Fitting a nanobody to the surface of HPr

A protein surface that mixes exposed strand backbone, small hydrophobic patches and charges of both signs poses a chemical problem: a binder must cover the nonpolar groups without leaving polar ones stripped of water and unpaired. The bacterial phosphocarrier protein HPr presented such a site to a nanobody. Every complex described here was modelled, and every binding outcome was predicted from those models rather than measured.

Target sequence: MRRCEVVIRKAVGLHARPAADFVRKAERFKSKVRLAKDGVWVNGKSILSILTLAAENGSVVVLEVKGEDEKEAFEALKAKLEDDT

Starting nanobody, numbered sequentially along its chain: DVQLVESGGGLVQPGGSLRLSCAASGFTSSLKTMGWFRQAPGKEREFIGAINLIYGITYYAVSEKGRFTISRDNSKNTLYLQMNSLRPEDTAVYYCAASKSSSIDINAEEYDYWGQGTLVTVSS

Computed backbone of the complex, before any changes:
Amino acid sequence: MRRCEVVIRKAVGLHARPAADFVRKAERFKSKVRLAKDGVWVNGKSILSILTLAAENGSVVVLEVKGEDEKEAFEALKAKLEDDT
Amino acid sequence: DVQLVESGGGLVQPGGSLRLSCAASGFTSSLKTMGWFRQAPGKEREFIGAINLIYGITYYAVSEKGRFTISRDNSKNTLYLQMNSLRPEDTAVYYCAASKSSSIDINAEEYDYWGQGTLVTVSS
């Protein structure tokens, strides 16, 4: 299992297009993906679940990845969250 | 490059407290995260907690349940670990680690710099 805390620096936060891009990437992997904000965990492969986080620019989000391809999945998804575009 | 030196380890009784220090030197301006790990005999390195040096945001392992506190001095070159209510299972070598990444990662392999460790023994 892999986990990190990321400060969101995307101007629009983790909404609409960034959330859809994250889900598209996450769906390529077999690992379970979870995101958290303020202690609330959501399914990282569900765009509707991610949108409920209401993660804005400056929000602190936890990424958790567990599964057989967790190393590759974690590296890719962490990079997606760290991207400030 | 960057050097990390831990200090403050030693023998302490159960229920006691201890404060560890980690002095960073060299090209410390490249560091974005600093944190603490520990390794008990026969176990893997276990994440304790870390601080984002840019935003001052801390993240702790769930298992610590508020017994441990990470802080830093105003120069941001020294990291502290305050450990309270110590138990025999807290006996380990405690390591300071630092990363060029602003994300706080619980996985030891994501940290670029390591100290030599300081031994903490909790025993009556």

The nanobody's CDR2 loop initially lay against a group of target valines, while CDR3 ran along the target's first strand and reached a helix. All edits were made in the nanobody, and each variant was compared with the best design so far.

With aspartate in place of Asn107, predicted binding was greatly reduced. The CDR3 asparagine had rested against target Arg2, and the variant had no reliable binding position. A carboxylate might seem a good partner for arginine, but the result suggested that the neutral amide mattered more.

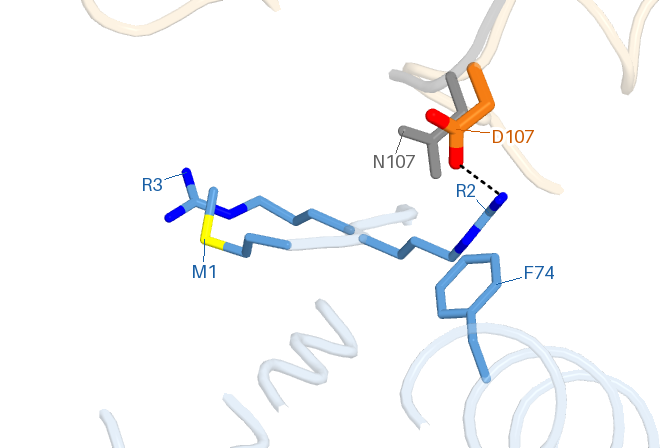
Aspartate (orange) in place of Asn107 (gray), with target Met1, Arg2, Arg3 and Phe74 in blue. Each close-up shows one of several predicted models, with close polar atoms joined by dashes; the text follows the consensus of the predictions, so the two can differ.

A variant with tyrosines in place of both Ile106 and Asn107 underperformed badly in silico. Ile106 had contacted target Met1 and Arg3, sharing a backbone hydrogen bond with the latter. Adjacent rings may have crowded this pairing, though the new complex was too uncertain to tell.

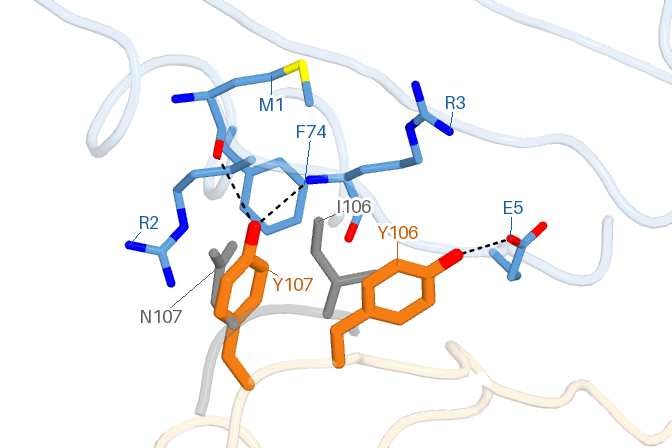
Tyrosines in place of Ile106 and Asn107, with target Met1, Arg2, Arg3, Glu5 and Phe74.

Isoleucine in place of Tyr55, together with tyrosine in place of Glu109, made the modelled interaction much weaker. Tyr55 had lain against target Val7 and Arg9, while Glu109 had formed a salt bridge with target Arg2. Losing either the ring or the charge could have been responsible.

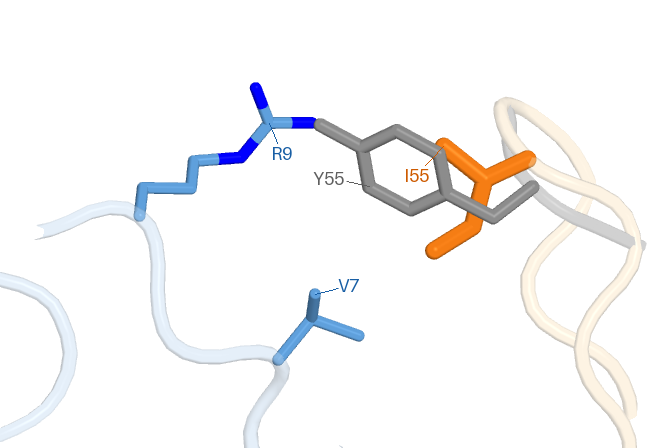
Isoleucine in place of Tyr55, with target Val7 and Arg9.

With histidine in place of Ile104 and glutamate in place of Asp105, the nanobody was predicted to bind far worse. Ile104 had paired backbone to backbone with target Glu5. Asp105 had touched target Cys4 and Phe74 and formed a salt bridge with target Lys78. Preserving the negative charge was not enough to keep a credible complex.

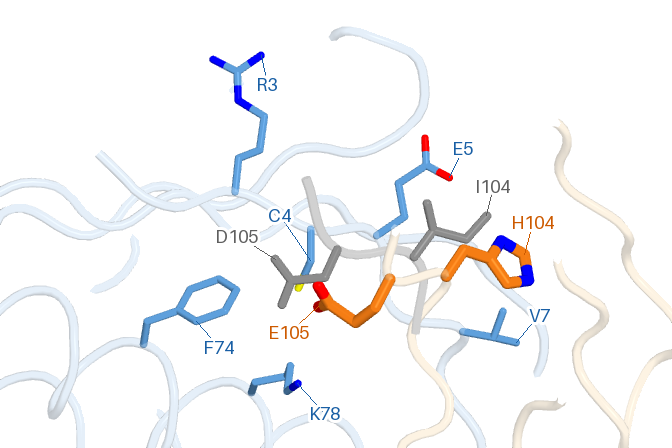
Histidine in place of Ile104 and glutamate in place of Asp105, with target Cys4, Glu5, Phe74 and Lys78.

Aspartate in place of Ile106 was expected to give a much weaker binder. Isoleucine had offered a hydrocarbon surface to target Met1 and Arg3, and a short, strongly hydrated carboxylate was probably a poor substitute.

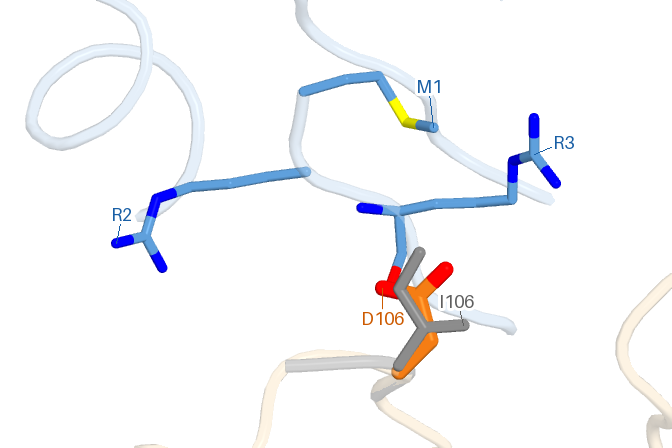
Aspartate in place of Ile106, overlaid on the earlier pose, with target Met1, Arg2 and Arg3.

Leucine in place of Ser103, combined with aspartate in place of Asn107, sharply reduced predicted binding. Leucine lacked the hydroxyl of Ser103, which had hydrogen-bonded to Glu82 on the target helix. Since Asp107 had been very damaging alone, however, this variant revealed little about leucine.

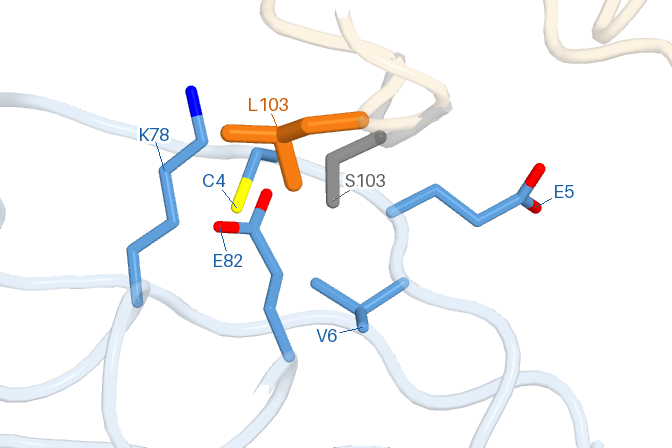
Leucine in place of Ser103, overlaid on the earlier pose, with target Cys4, Lys78 and Glu82.

Valine in place of Asn107 left the modelled interaction far weaker. Valine was close in size to the asparagine beside target Arg2, but branched and nonpolar. Like aspartate, it had no side-chain hydrogen-bond donor, a possible common cause.

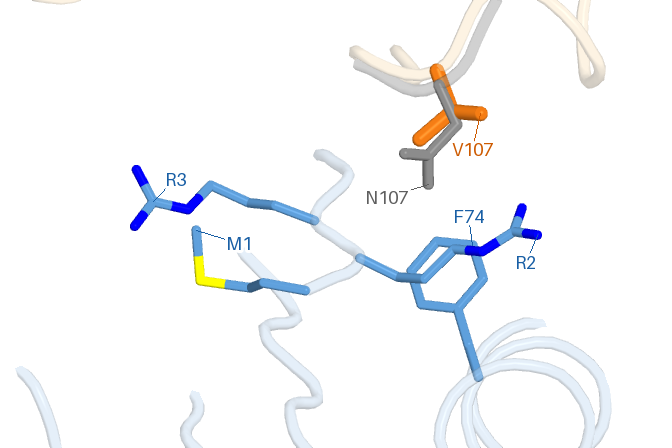
Valine in place of Asn107, with target Met1, Arg2, Arg3 and Phe74.

The variant with lysine in place of Ser103 and tyrosine in place of Ile104 was predicted to bind much worse. The original residues had hydrogen-bonded to target Glu82 and the target Glu5 backbone, respectively. Lysine could in principle have paired with the helix glutamate, but no dependable arrangement emerged, perhaps because of the added bulk.

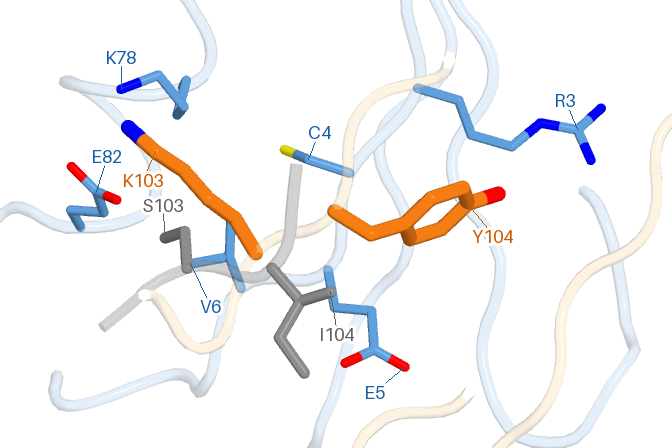
Lysine in place of Ser103 and tyrosine in place of Ile104, with target Cys4, Glu5, Lys78 and Glu82.

With alanine in place of Ser102, predicted binding improved. Neither residue touched the target consistently, so the contacts did not explain the gain. The edit was carried forward in the best design so far.

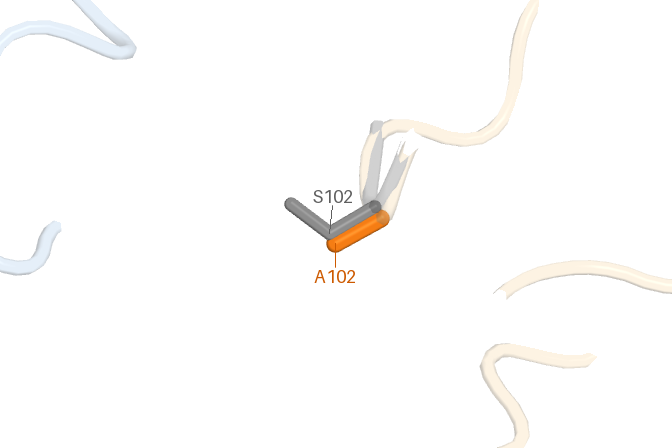
Alanine in place of Ser102, with no target residue near enough to draw.

On that background, tyrosine in place of Ser103 underperformed by a wide margin in silico. Tyrosine kept a hydroxyl, but its large ring probably could not fit where serine had bonded to target Glu82.

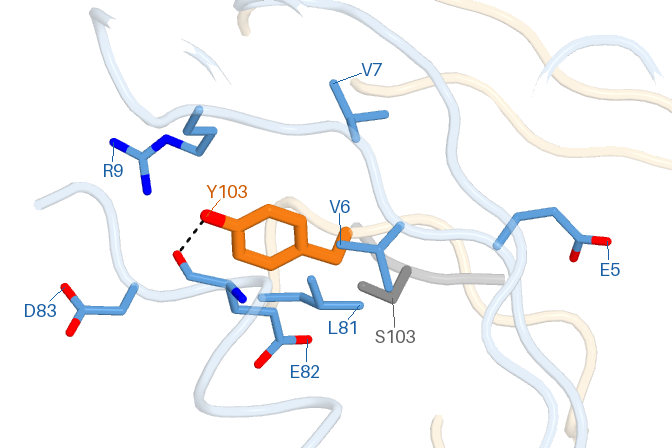
Tyrosine in place of Ser103, with target Val6, Val7, Arg9, Leu81 and Glu82.

Threonine in place of Tyr55 and aspartate in place of Ser103 together made the modelled interaction much weaker. In the best design so far, Tyr55 had rested on target Val7 and hydrogen-bonded to target Arg9. Threonine may have been too short, and aspartate may have repelled target Glu82, but the effects could not be separated.

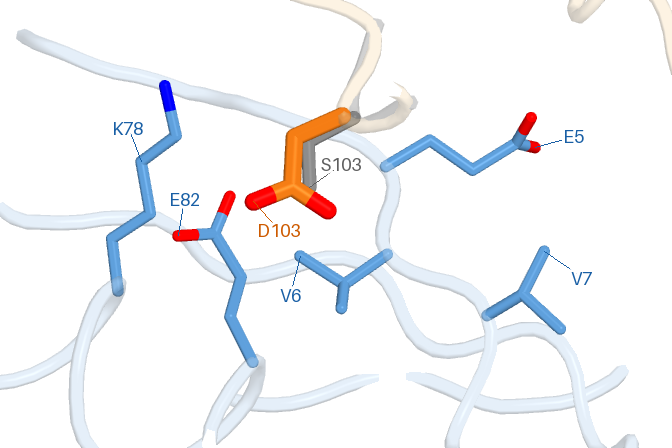
Aspartate in place of Ser103, overlaid on the earlier pose, with target Glu5, Lys78 and Glu82.

A nanobody with histidine in place of Tyr59 was expected to be a far weaker binder. This CDR2 tyrosine had lain across Arg3 and Glu5 of the target strand. The smaller, more polar ring perhaps covered them poorly, although the variant could not be placed with confidence.

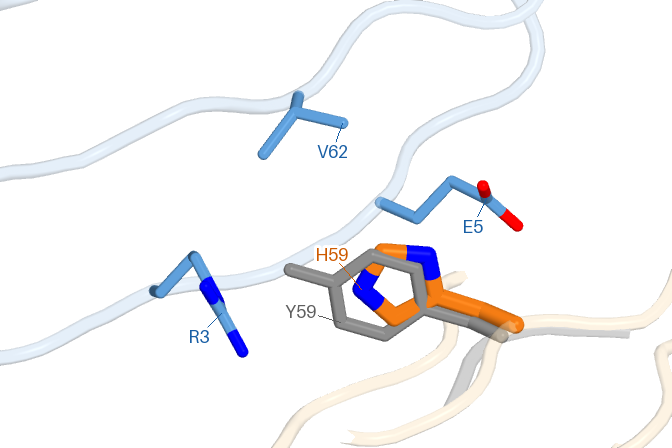
Histidine in place of Tyr59, with target Arg3, Glu5 and Val62.

Arginine in place of Tyr55 greatly reduced predicted binding. The edit removed the ring that had met target Val7 and would have brought positive charge toward target Arg9. Loss of aromatic packing was a plausible cause, consistent with the isoleucine and threonine variants.

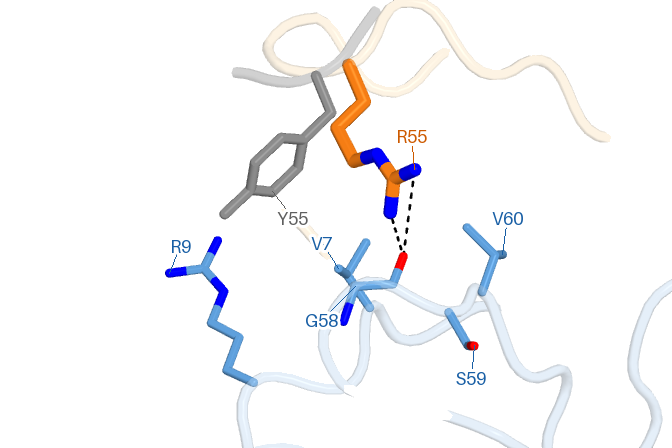
Arginine in place of Tyr55, with target Val7, Arg9 and Val60.

With alanine in place of Asp105 and asparagine in place of Asp112, the modelled interaction became much stronger. Ala105 gave up the salt bridge to target Lys78 and the contact with target Phe74, and only grazed target Arg3 and Cys4. Its neighbours gained, however: Ser103 settled against target Cys4 and Lys78, and Asn107 hydrogen-bonded to the backbone of target Met1.

Removing a carboxylate from the interface may have let CDR3 sit more snugly. Position 112 made no consistent target contact before or after, but neither edit was tested alone, so neither could take the credit. Both were carried forward.

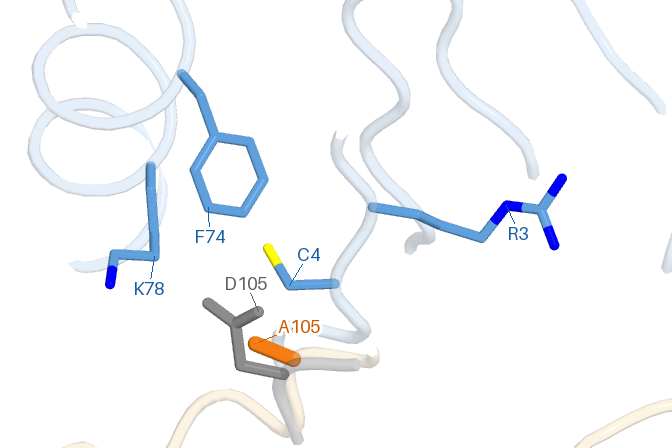
Alanine in place of Asp105, with target Arg3, Cys4, Phe74 and Lys78.

Histidine in place of Ile104, paired with isoleucine in place of Asn107, gave a variant predicted to bind far worse. Asn107 had by then been hydrogen-bonding to the backbone of target Met1 and Arg3, which a hydrocarbon side chain could not do. Histidine might also have disturbed the pairing with target Glu5.

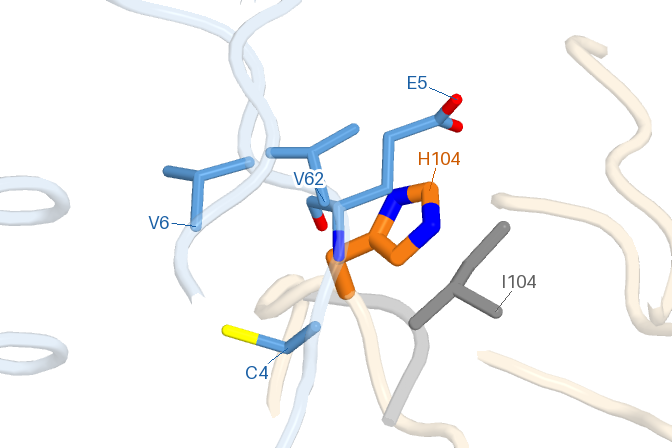
Histidine in place of Ile104, overlaid on the earlier pose, with target Cys4, Glu5, Val6 and Val62.

With valine in place of Ala105, predicted binding was essentially unchanged. Valine pressed against target Cys4 and Phe74, where alanine had made little or no contact. Meanwhile Ser101 lost its hydrogen bond to target Glu82, Ser103 left target Cys4, and Glu110 left target Phe74. Gains and losses apparently cancelled, and alanine was retained.

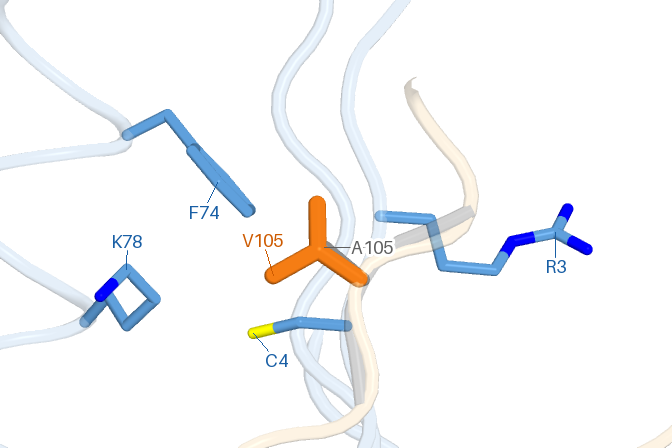
Valine in place of Ala105, with target Arg3, Cys4, Phe74 and Lys78.

A variant with leucine in place of Ile106 and phenylalanine in place of Asn107 underperformed severely in silico. The original pair had held the target from Met1 to Arg3, and no reliable complex survived the change. Loss of the amide fitted the earlier results, though leucine's different branching may have contributed.

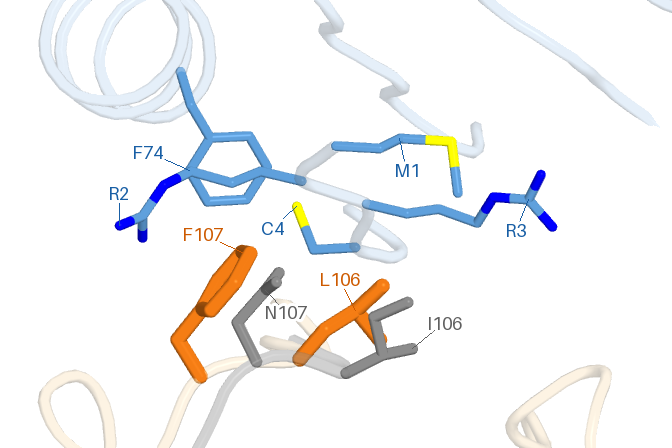
Leucine in place of Ile106 and phenylalanine in place of Asn107, with target Met1, Arg2, Arg3 and Phe74.

The highest-ranked design overall carried alanine in place of Ser102, alanine in place of Asp105 and asparagine in place of Asp112. It had a confidently modelled interface and was predicted to bind far better than the starting nanobody.

Final sequence: DVQLVESGGGLVQPGGSLRLSCAASGFTSSLKTMGWFRQAPGKEREFIGAINLIYGITYYAVSEKGRFTISRDNSKNTLYLQMNSLRPEDTAVYYCAASKSASIAINAEEYNYWGQGTLVTVSS

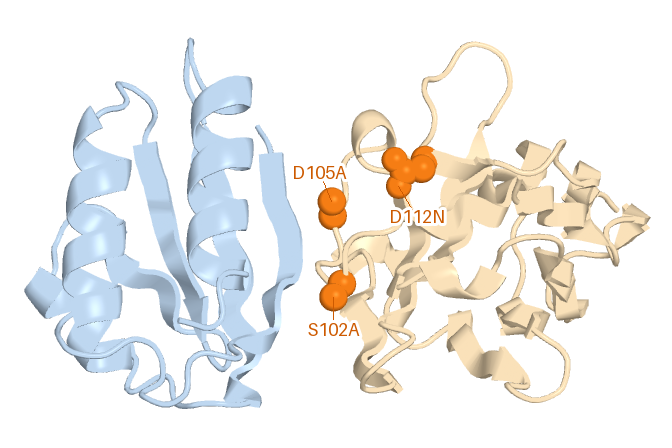
The final complex, with the target pale blue, the binder pale orange and side chains that differ from the start as orange spheres.

The predictions favored a binder whose CDR3 paired with the target strand, through the backbones of Ile104 and Ile106, and whose side chain at 106 was hydrophobic. Around that segment they favored compact polar residues: Asn107 against the target backbone, and Ser101 and Ser103 toward target Glu82. In CDR2 they favored tyrosines at 55 and 59, flanking the contact between Ile57 and target Val60. Binder Glu109 and Glu110 supplied salt bridges to target Arg2, with Glu110 also reaching target Lys78, though neither was tested alone.

Position 105 appeared best served by a small, uncharged side chain, alanine or valine, in the company of Ala102 and Asn112. The changes to avoid were bulk at 103, negative charge at 106, and loss of the amide at 107 or of either contacting tyrosine. A nearby opposite charge on the target was not, in these models, sufficient reason to put a charged residue in the binder.